User: A lone loop aspartate sits in a site otherwise made of helices and strands, on an Asp23/Gls24 family envelope stress response protein from an unclassified Curtobacterium. The binder is an antibody Fv.

Target, possibly one domain of the protein: MAHPDPRLRLALTEAAVRGLVRRAGDTMGGVVMGRCVLAGDLEQPGATVRIDVTAGLAYGEPAEPTAERLRRTVTETVQRHTGLVVEAVDVRFDDVYLP

Starting design: VH: EVKLHQSGAELVNPGASVKISCKAPGYTFINVILEWVKQRPGHGLEWIGEIDVTNGKVNYNEKFKDKATFTADTSSNTAYMQLSSLTSDDSAVYYCAKTSRMYWGQGTTVTVSS VL: DIELTQSPSSMYASLGERVTITCKASQDIDDYLNWFQQKPGKSPKTLIYHANKLQDGVPSRFSGSGSGQDYSLIISSLEFEDMGIYYCLQTGGPLMTFGGGTKLELK

Modelled complex:
């Protein structure tokens, strides 16, 4: 990656990354995304990030396979759109809803 | 139905501590995450923080980090909030709520005597 | 912190009237906005979650709309039991924050 404008790097925010995480989950289906907490220094080029999400699980969805799919989908989406390295995605289901 | 039960009203002296509880129904397949909220007349509502009763993980609003301490008893699905060094500013109704959809408890009134 | 600004702070409306209450966030919250009602001396009751989803047991005359920073609660036909204070709440940031409330009274 070429040396980006420092002001563009500073514009990458936790809010933007949280938006990507939630959009990835919403697009996947079978979940309603809840709170998203990020750990890491998002201002460093190539930084690592840990992602902690809560979500509601759709009734009838198998919990662990759905969590695995959500972790994968979030990781792929964040790395593709931001260039961050996703160290981990922790998923907790705290609700069950009827779709 | 999601029914949260909070402990009863407290009348306490300035400088003391108080511990209030919130019991959630037991589920074995999902995390039990409880939010704590403060409501004072004329000051609106403030989020104090949350605790995952399932694993003890906490997340505090920095404004309350020196005021509130969360603990939990996983076997009874009960969260506790201890408020320390009480002043009149701590007189409020305290709610717990479950999940991002916010199933609210009945509230616990804490009154710090003047 | 994400600030929520509700409008109006109070209002009067007639039975059967369409009521709209707005909530503006200081930044994009990606539809992570809830609406709840509180009657005097009672605990809050969630009406709408995730901007536009109806909570279990809430009458269908309640709906939510909006996106980004601008959200609305709509009561399609006001009923007597709808008196109370309405709040918005965002869960899009690391902190949960609340609007200042809208007091709804019958004319």
């Amino acid at each position: 990656m070429a040396h980006p404008d420092p002001r563009l790097r500073l514009a990458l925010t936790e809010a933007a990354v949280r938006g990507l995480v939630r959009r990835a989950g919403d697009t996947m289906g079978g979940v309603v995304m809840g709170r998203c907490v990020l750990a890491g220094d998002l201002e460093q080029p190539g930084a690592t990030v840990r992602i902690d999400v809560t979500a509601g699980l759709a009734y009838g969805e198998p919990a662990e396979p759905t969590a695995e799919r959500l972790r994968r989908t979030v990781t792929e989406t964040v790395q593709r759109h931001t260039g961050l390295v996703v160290e981990a995605v922790d998923v907790r289901f705290d609700d069950v809803y009827l779709p | 139905e999601v029914k949260l039960h909070q402990s009863g009203a407290e009348l306490v002296n300035p400088g003391a501590s108080v511990k209030i509880s919130c019991k959630a129904p037991g589920y074995t397949f999902i995390n039990v995450i409880l939010e704590w909220v403060k409501q004072r007349p004329g000051h609106g509502l403030e989020w104090i923080g949350e605790i995952d009763v399932t694993n003890g993980k906490v997340n505090y609003n920095e404004k309350f980090k020196d005021k509130a301490t969360f603990t939990a008893d996983t076997s009874s699905n009960t969260a506790y909030m201890q408020l320390s060094s009480l002043t009149s500013d701590d007189s409020a109704v305290y709610y717990c709520a479950k999940t991002s959809r916010m199933y609210w408890g009945q509230g616990t009134t804490v009154t710090v005597s003047s | 912190d994400i600030e929520l600004t509700q409008s109006p702070s109070s209002m009067y409306a007639s039975l059967g009237e369409r009521v709209t209450i707005t909530c503006k966030a200081s930044q994009d919250i990606d539809d992570y906005l809830n609406w709840f009602q509180q009657k005097p001396g009672k605990s809050p009751k969630t009406l709408i979650y995730h901007a536009n989803k109806l909570q279990d047991g809430v009458p269908s005359r309640f709906s939510g709309s909006g996106s980004g920073q601008d959200y609305s609660l709509i009561i399609s036909s006001l009923e007597f039991e709808d008196m109370g204070i309405y709040y918005c709440l965002q869960t899009g940031g690391p902190l949960m924050t609340f609007g200042g409330g809208t007091k709804l009274e019958l004319k």

How do they meet?

Expert: All structures and binding changes here are computed, not measured. Numbering runs sequentially along each chain, and binder residues are marked heavy or light.

Heavy Glu50 and Asp52 form salt bridges with target Arg35 and Arg92, while heavy Lys57 and Arg101 pair with target Asp52 and Asp95. Heavy Ile30 and Asn31 lie along target residues 92 to 96, which include that loop aspartate, Asp94. Light Tyr32 rests against target Arg22, Met33 and Gly34.

User: The first candidate combines heavy aspartate 52 to glycine with light glycine 93 to lysine. The aspartate pairs with target Arg92; the glycine grazes target Arg18 and Arg35. Predicted gain, loss, or wash?

Expert: A large loss, with no reliable pose. Removing a salt bridge and adding positive charge near arginines could both hurt. The starting sequence remains the working design.

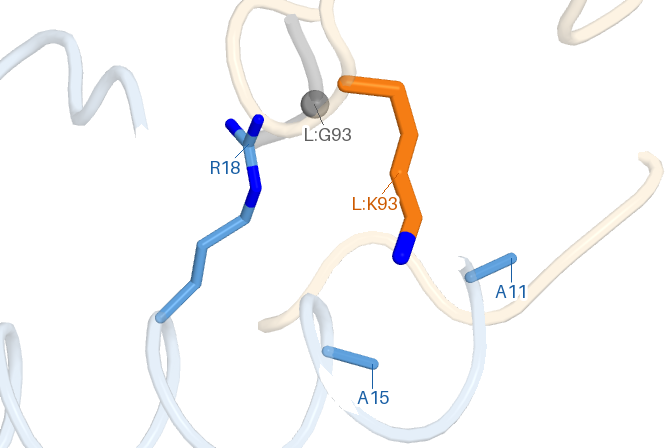
Light glycine 93 to lysine near target Ala11, Ala15 and Arg18, with the old side chain gray, the new orange and target residues blue. In every panel, a dashed line is a polar contact in that particular model; the description keeps to bonds found in a majority of the models.

User: Verdict on heavy aspartate 52 to serine alone, replacing that partner of target Arg92?

Expert: Predicted detrimental, so it is dropped. Serine holds no steady contact, and heavy Asn31 loses its backbone hydrogen bond to target Phe93. New heavy CDR3 contacts apparently cannot make up for the missing charge pair.

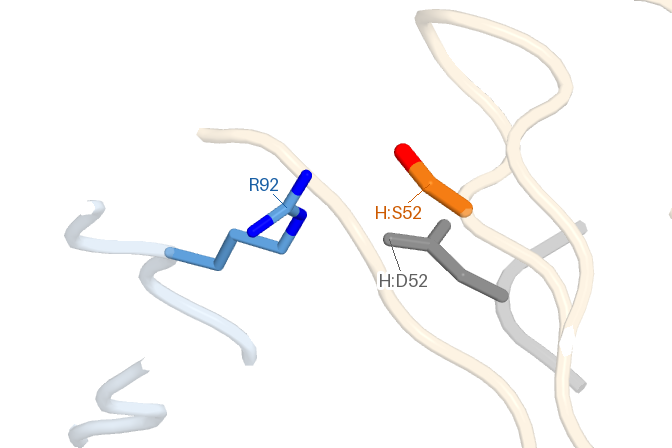
Heavy aspartate 52 to serine beside target Arg92.

User: Heavy Ser100 only brushes target Asp94. Is serine 100 to arginine predicted to strengthen or weaken binding?

Expert: Strengthen it, and this becomes the working design. Arginine forms a salt bridge with target Asp94, hydrogen-bonds to the Met33 backbone and lies against Ala55 and Asp95. Its reach and charge seem to suit this acidic patch.

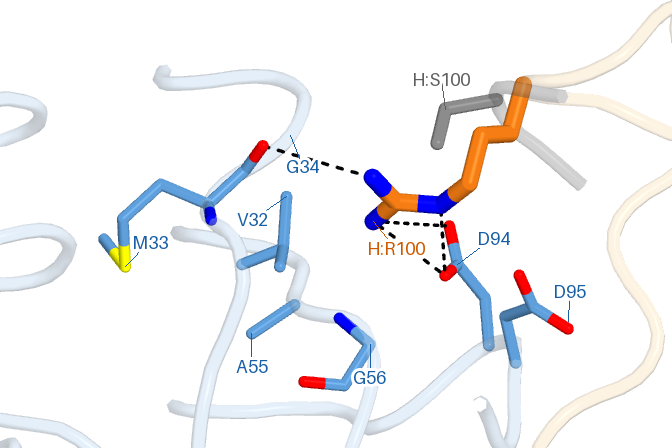
Heavy serine 100 to arginine among target Met33, Ala55, Asp94 and Asp95.

User: Quick check on heavy arginine 100 to glutamine, replacing the residue that links target Met33 and Asp94: gain, loss, or wash?

Expert: A predicted loss, so arginine stays. Glutamine hydrogen-bonds to target Asp94 and the Val32 backbone, but a neutral amide probably cannot match the salt bridge.

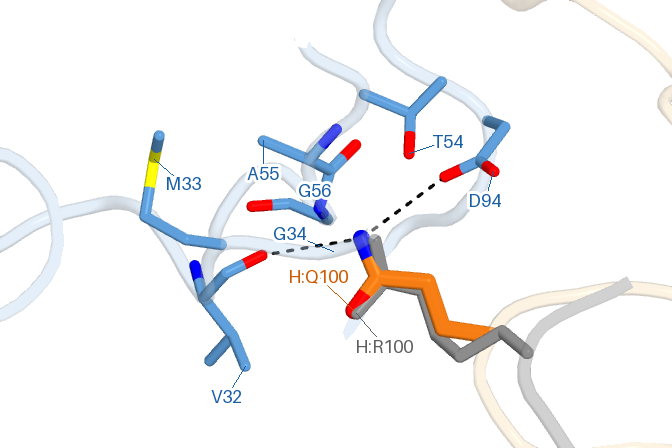
Heavy arginine 100 to glutamine near target Val32, Ala55 and Asp94.

User: Heavy Thr99 leans on target Asp94. Verdict on threonine 99 to aspartate?

Expert: Strongly detrimental in the prediction, and discarded. No dependable pose emerges, plausibly because the two carboxylates repel.

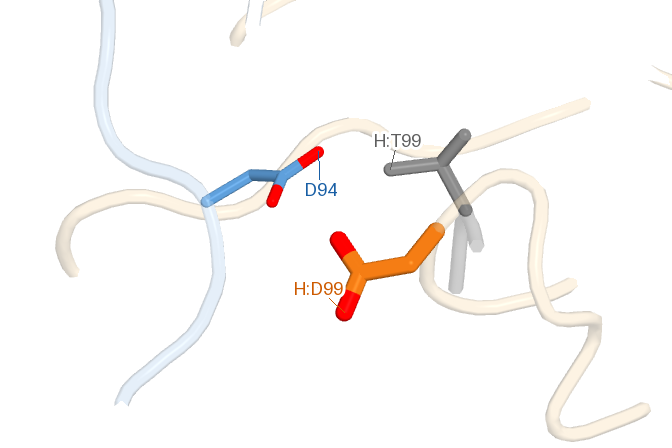
Heavy threonine 99 to aspartate, overlaid on the earlier pose beside target Asp94.

User: Light Asp30 skims target Gly19 and Arg23. Is aspartate 30 to leucine expected to strengthen or weaken binding?

Expert: Neither; predicted binding stays about the same, and aspartate remains. Leucine merely skims target Gly19 and Arg22, suggesting a peripheral position.

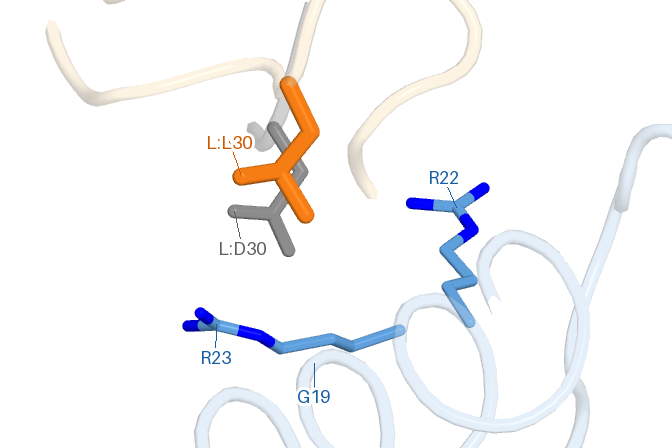
Light aspartate 30 to leucine near target Gly19, Arg22 and Arg23.

User: Heavy Glu35 has only faint contact with target Arg35. Glutamate 35 to lysine: gain, loss, or wash?

Expert: A large predicted loss, without a trustworthy pose, so glutamate stays. Reversing a charge near arginine may create repulsion even where direct contact is slight.

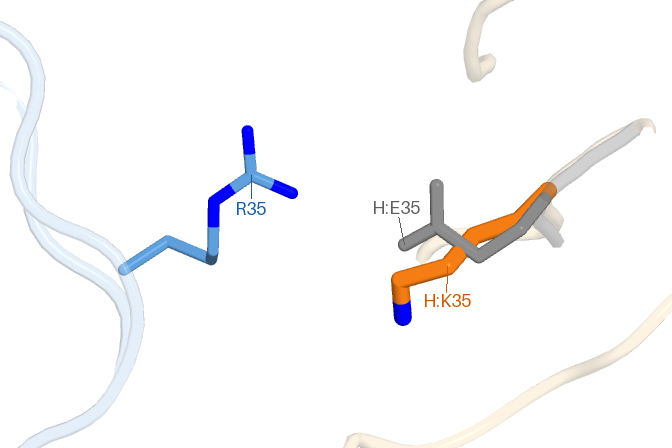
Heavy glutamate 35 to lysine, overlaid on the earlier pose beside target Arg35.

User: Verdict on heavy arginine 100 to leucine, at the position contacting target Met33, Ala55, Asp94 and Asp95?

Expert: Predicted to be strongly detrimental, and set aside. Leucine sits against target Gly34, Ala55 and Asp94, but its side chain offers neither charge nor hydrogen bonds, which likely explains why it fares worse than glutamine. Light Thr91 and Gly92 also lose backbone hydrogen bonds to target Arg22.

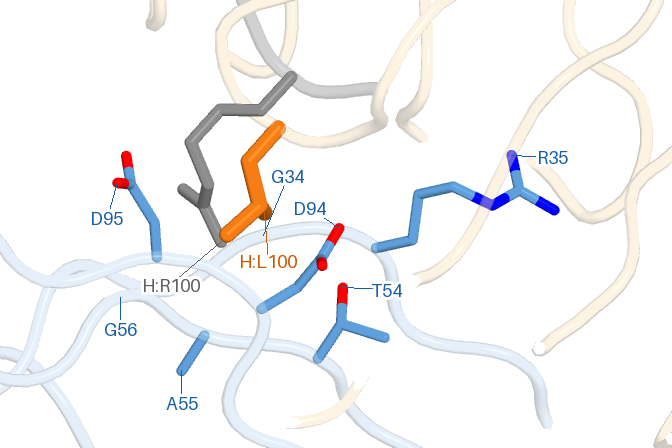
Heavy arginine 100 to leucine near target Gly34, Ala55 and Asp94.

User: The next candidate pairs heavy asparagine 59 to tyrosine with light proline 94 to arginine. The asparagine grazes target Arg35, and the proline's backbone hydrogen-bonds to it. Stronger or weaker predicted binding?

Expert: Stronger, and both substitutions join the working design. Tyrosine lies against target Val37 and hydrogen-bonds to target Asp52. Light Arg94 keeps the backbone bond to target Arg35, and light Gly93 adds another. The tyrosine's reach or a loop freed from proline could help; this candidate cannot separate them.

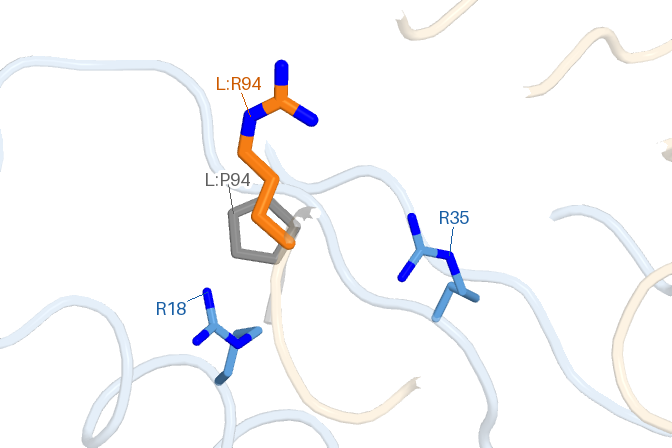
Light proline 94 to arginine near target Arg18 and Arg35.

User: Quick check on heavy tyrosine 59 to leucine, replacing the ring that meets target Val37 and Asp52: gain, loss, or wash?

Expert: A predicted wash, so tyrosine stays. Leucine only brushes target Arg35 and Val37, and light Gly93 loses its backbone bond. Those lost contacts look dispensable, hinting that light Arg94 matters to the earlier gain, though it is never tried alone.

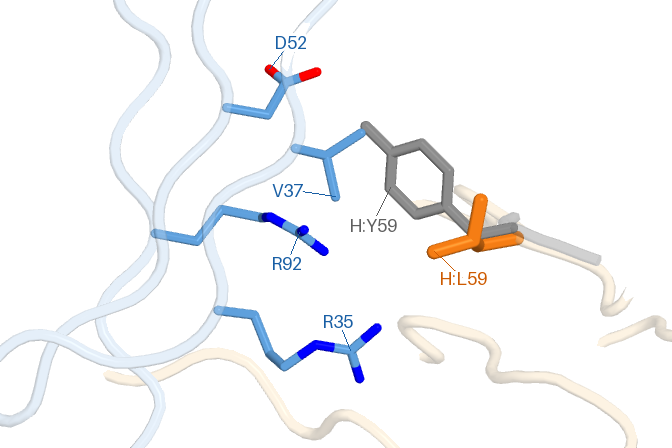
Heavy tyrosine 59 to leucine near target Arg35, Val37 and Asp52.

User: Heavy Ile33 now grazes target Thr54, Arg92 and Asp94. Light Tyr32 covers target Arg22, Met33 and Gly34, hydrogen-bonding to the Met33 backbone. Verdict on heavy isoleucine 33 to valine with light tyrosine 32 to asparagine?

Expert: Strongly detrimental as modelled, with no credible pose, so neither is kept. Losing the broad aromatic surface is a plausible cause, but the valine may contribute.

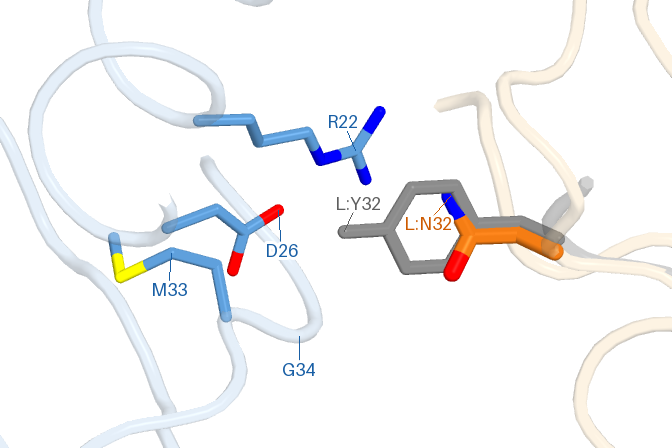
Light tyrosine 32 to asparagine, overlaid on the earlier pose near target Arg22, Met33 and Gly34.

User: Heavy Asp52 pairs with target Arg92, and the light Gly93 backbone bonds to target Arg35. Is heavy aspartate 52 to serine plus light glycine 93 to aspartate predicted to strengthen or weaken binding?

Expert: Weaken it greatly, and both are dropped. Light Asp93 gains a salt bridge with target Arg18 but loses the backbone bond, while serine hardly reaches target Arg92. Serine alone costs less in the starting design, so replacing glycine may add harm, though the backgrounds differ.

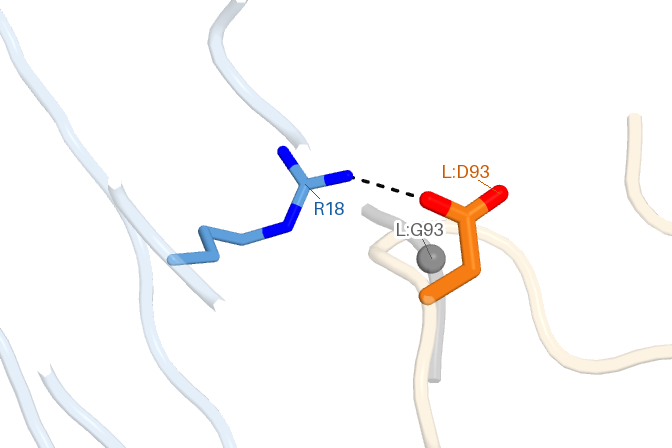
Light glycine 93 to aspartate beside target Arg18.

User: Heavy phenylalanine 29 to leucine with heavy isoleucine 33 to glutamine: gain, loss, or wash? The phenylalanine skims target Phe93, and the isoleucine skims target Thr54, Arg92 and Asp94.

Expert: A large predicted loss, with no reliable pose; neither carries forward. Such faint contacts don't explain it, though either residue might support the shape of heavy CDR1.

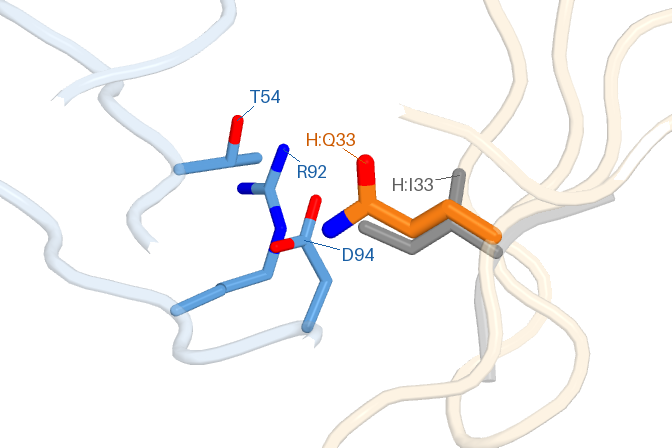
Heavy isoleucine 33 to glutamine near target Thr54, Arg92 and Asp94.

User: Verdict on heavy aspartate 52 to leucine, at the salt bridge with target Arg92?

Expert: Predicted strongly detrimental, so aspartate stays. The model finds no convincing pose. Like serine, leucine lacks the charge, and it probably also crowds a polar spot with hydrophobic bulk.

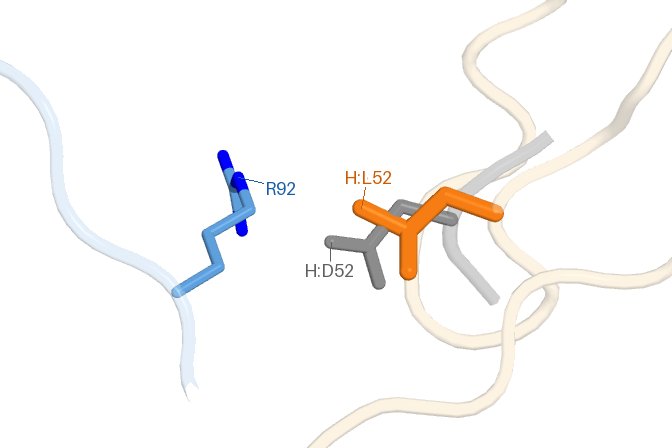
Heavy aspartate 52 to leucine beside target Arg92.

User: Heavy Arg100 now bonds to the target Val32 and Met33 backbones and pairs with Asp94. In this background, does arginine 100 to glutamine strengthen or weaken predicted binding?

Expert: It weakens it again, and arginine remains. Glutamine touches target Gly34 and hydrogen-bonds to Asp94, but the backbone bonds and salt bridge are gone, again suggesting that charge and reach matter.

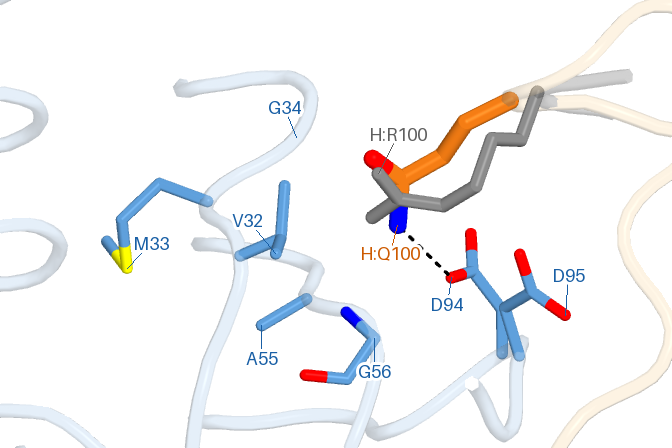
Heavy arginine 100 to glutamine near target Met33, Gly34 and Asp94.

User: Light Met96 rests against target Arg35. Methionine 96 to phenylalanine: gain, loss, or wash?

Expert: A predicted gain, and it is kept. The contact partner is unchanged, so the cause is uncertain, but a rigid aromatic ring may fit better or offer arginine a cation–π interaction.

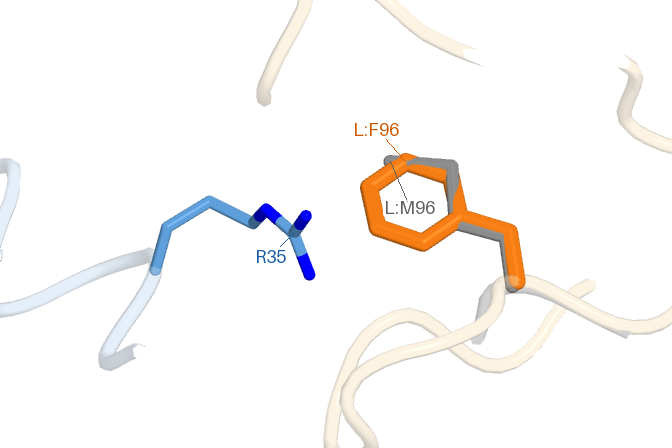
Light methionine 96 to phenylalanine beside target Arg35.

User: Which design comes out best overall?

Expert: That last one, carrying heavy Tyr59 and Arg100 with light Arg94 and Phe96. It is predicted to bind far better than the start, with a confidently modelled interface.

Final design: VH: EVKLHQSGAELVNPGASVKISCKAPGYTFINVILEWVKQRPGHGLEWIGEIDVTNGKVYYNEKFKDKATFTADTSSNTAYMQLSSLTSDDSAVYYCAKTRRMYWGQGTTVTVSS VL: DIELTQSPSSMYASLGERVTITCKASQDIDDYLNWFQQKPGKSPKTLIYHANKLQDGVPSRFSGSGSGQDYSLIISSLEFEDMGIYYCLQTGGRLFTFGGGTKLELK

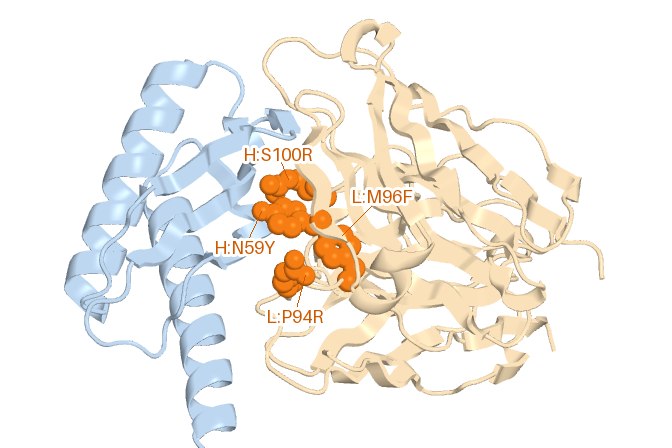
The whole final complex, with the target pale blue, the binder pale orange and side chains differing from the start as orange spheres.

User: What does this target want from a binder?

Expert: The predictions favor charges matched patch by patch. Target Asp94 and Asp95 suit long, positive side chains, heavy Arg100 and Arg101, while target Arg92 wants heavy Asp52. Target Arg35 is best served by heavy Glu50, an aromatic at light 96 and backbone hydrogen bonds from light CDR3. Light Tyr32 covers target Arg22, Met33 and Gly34. Light 30 and heavy 59 both tolerate leucine.

The predictions argue against an acid at heavy 99, a positive charge at heavy 35, and neutral replacements at heavy 52 or 100, especially leucine. They also counsel caution at light Tyr32 and Gly93 and heavy Phe29 and Ile33, although those losses come only from paired substitutions.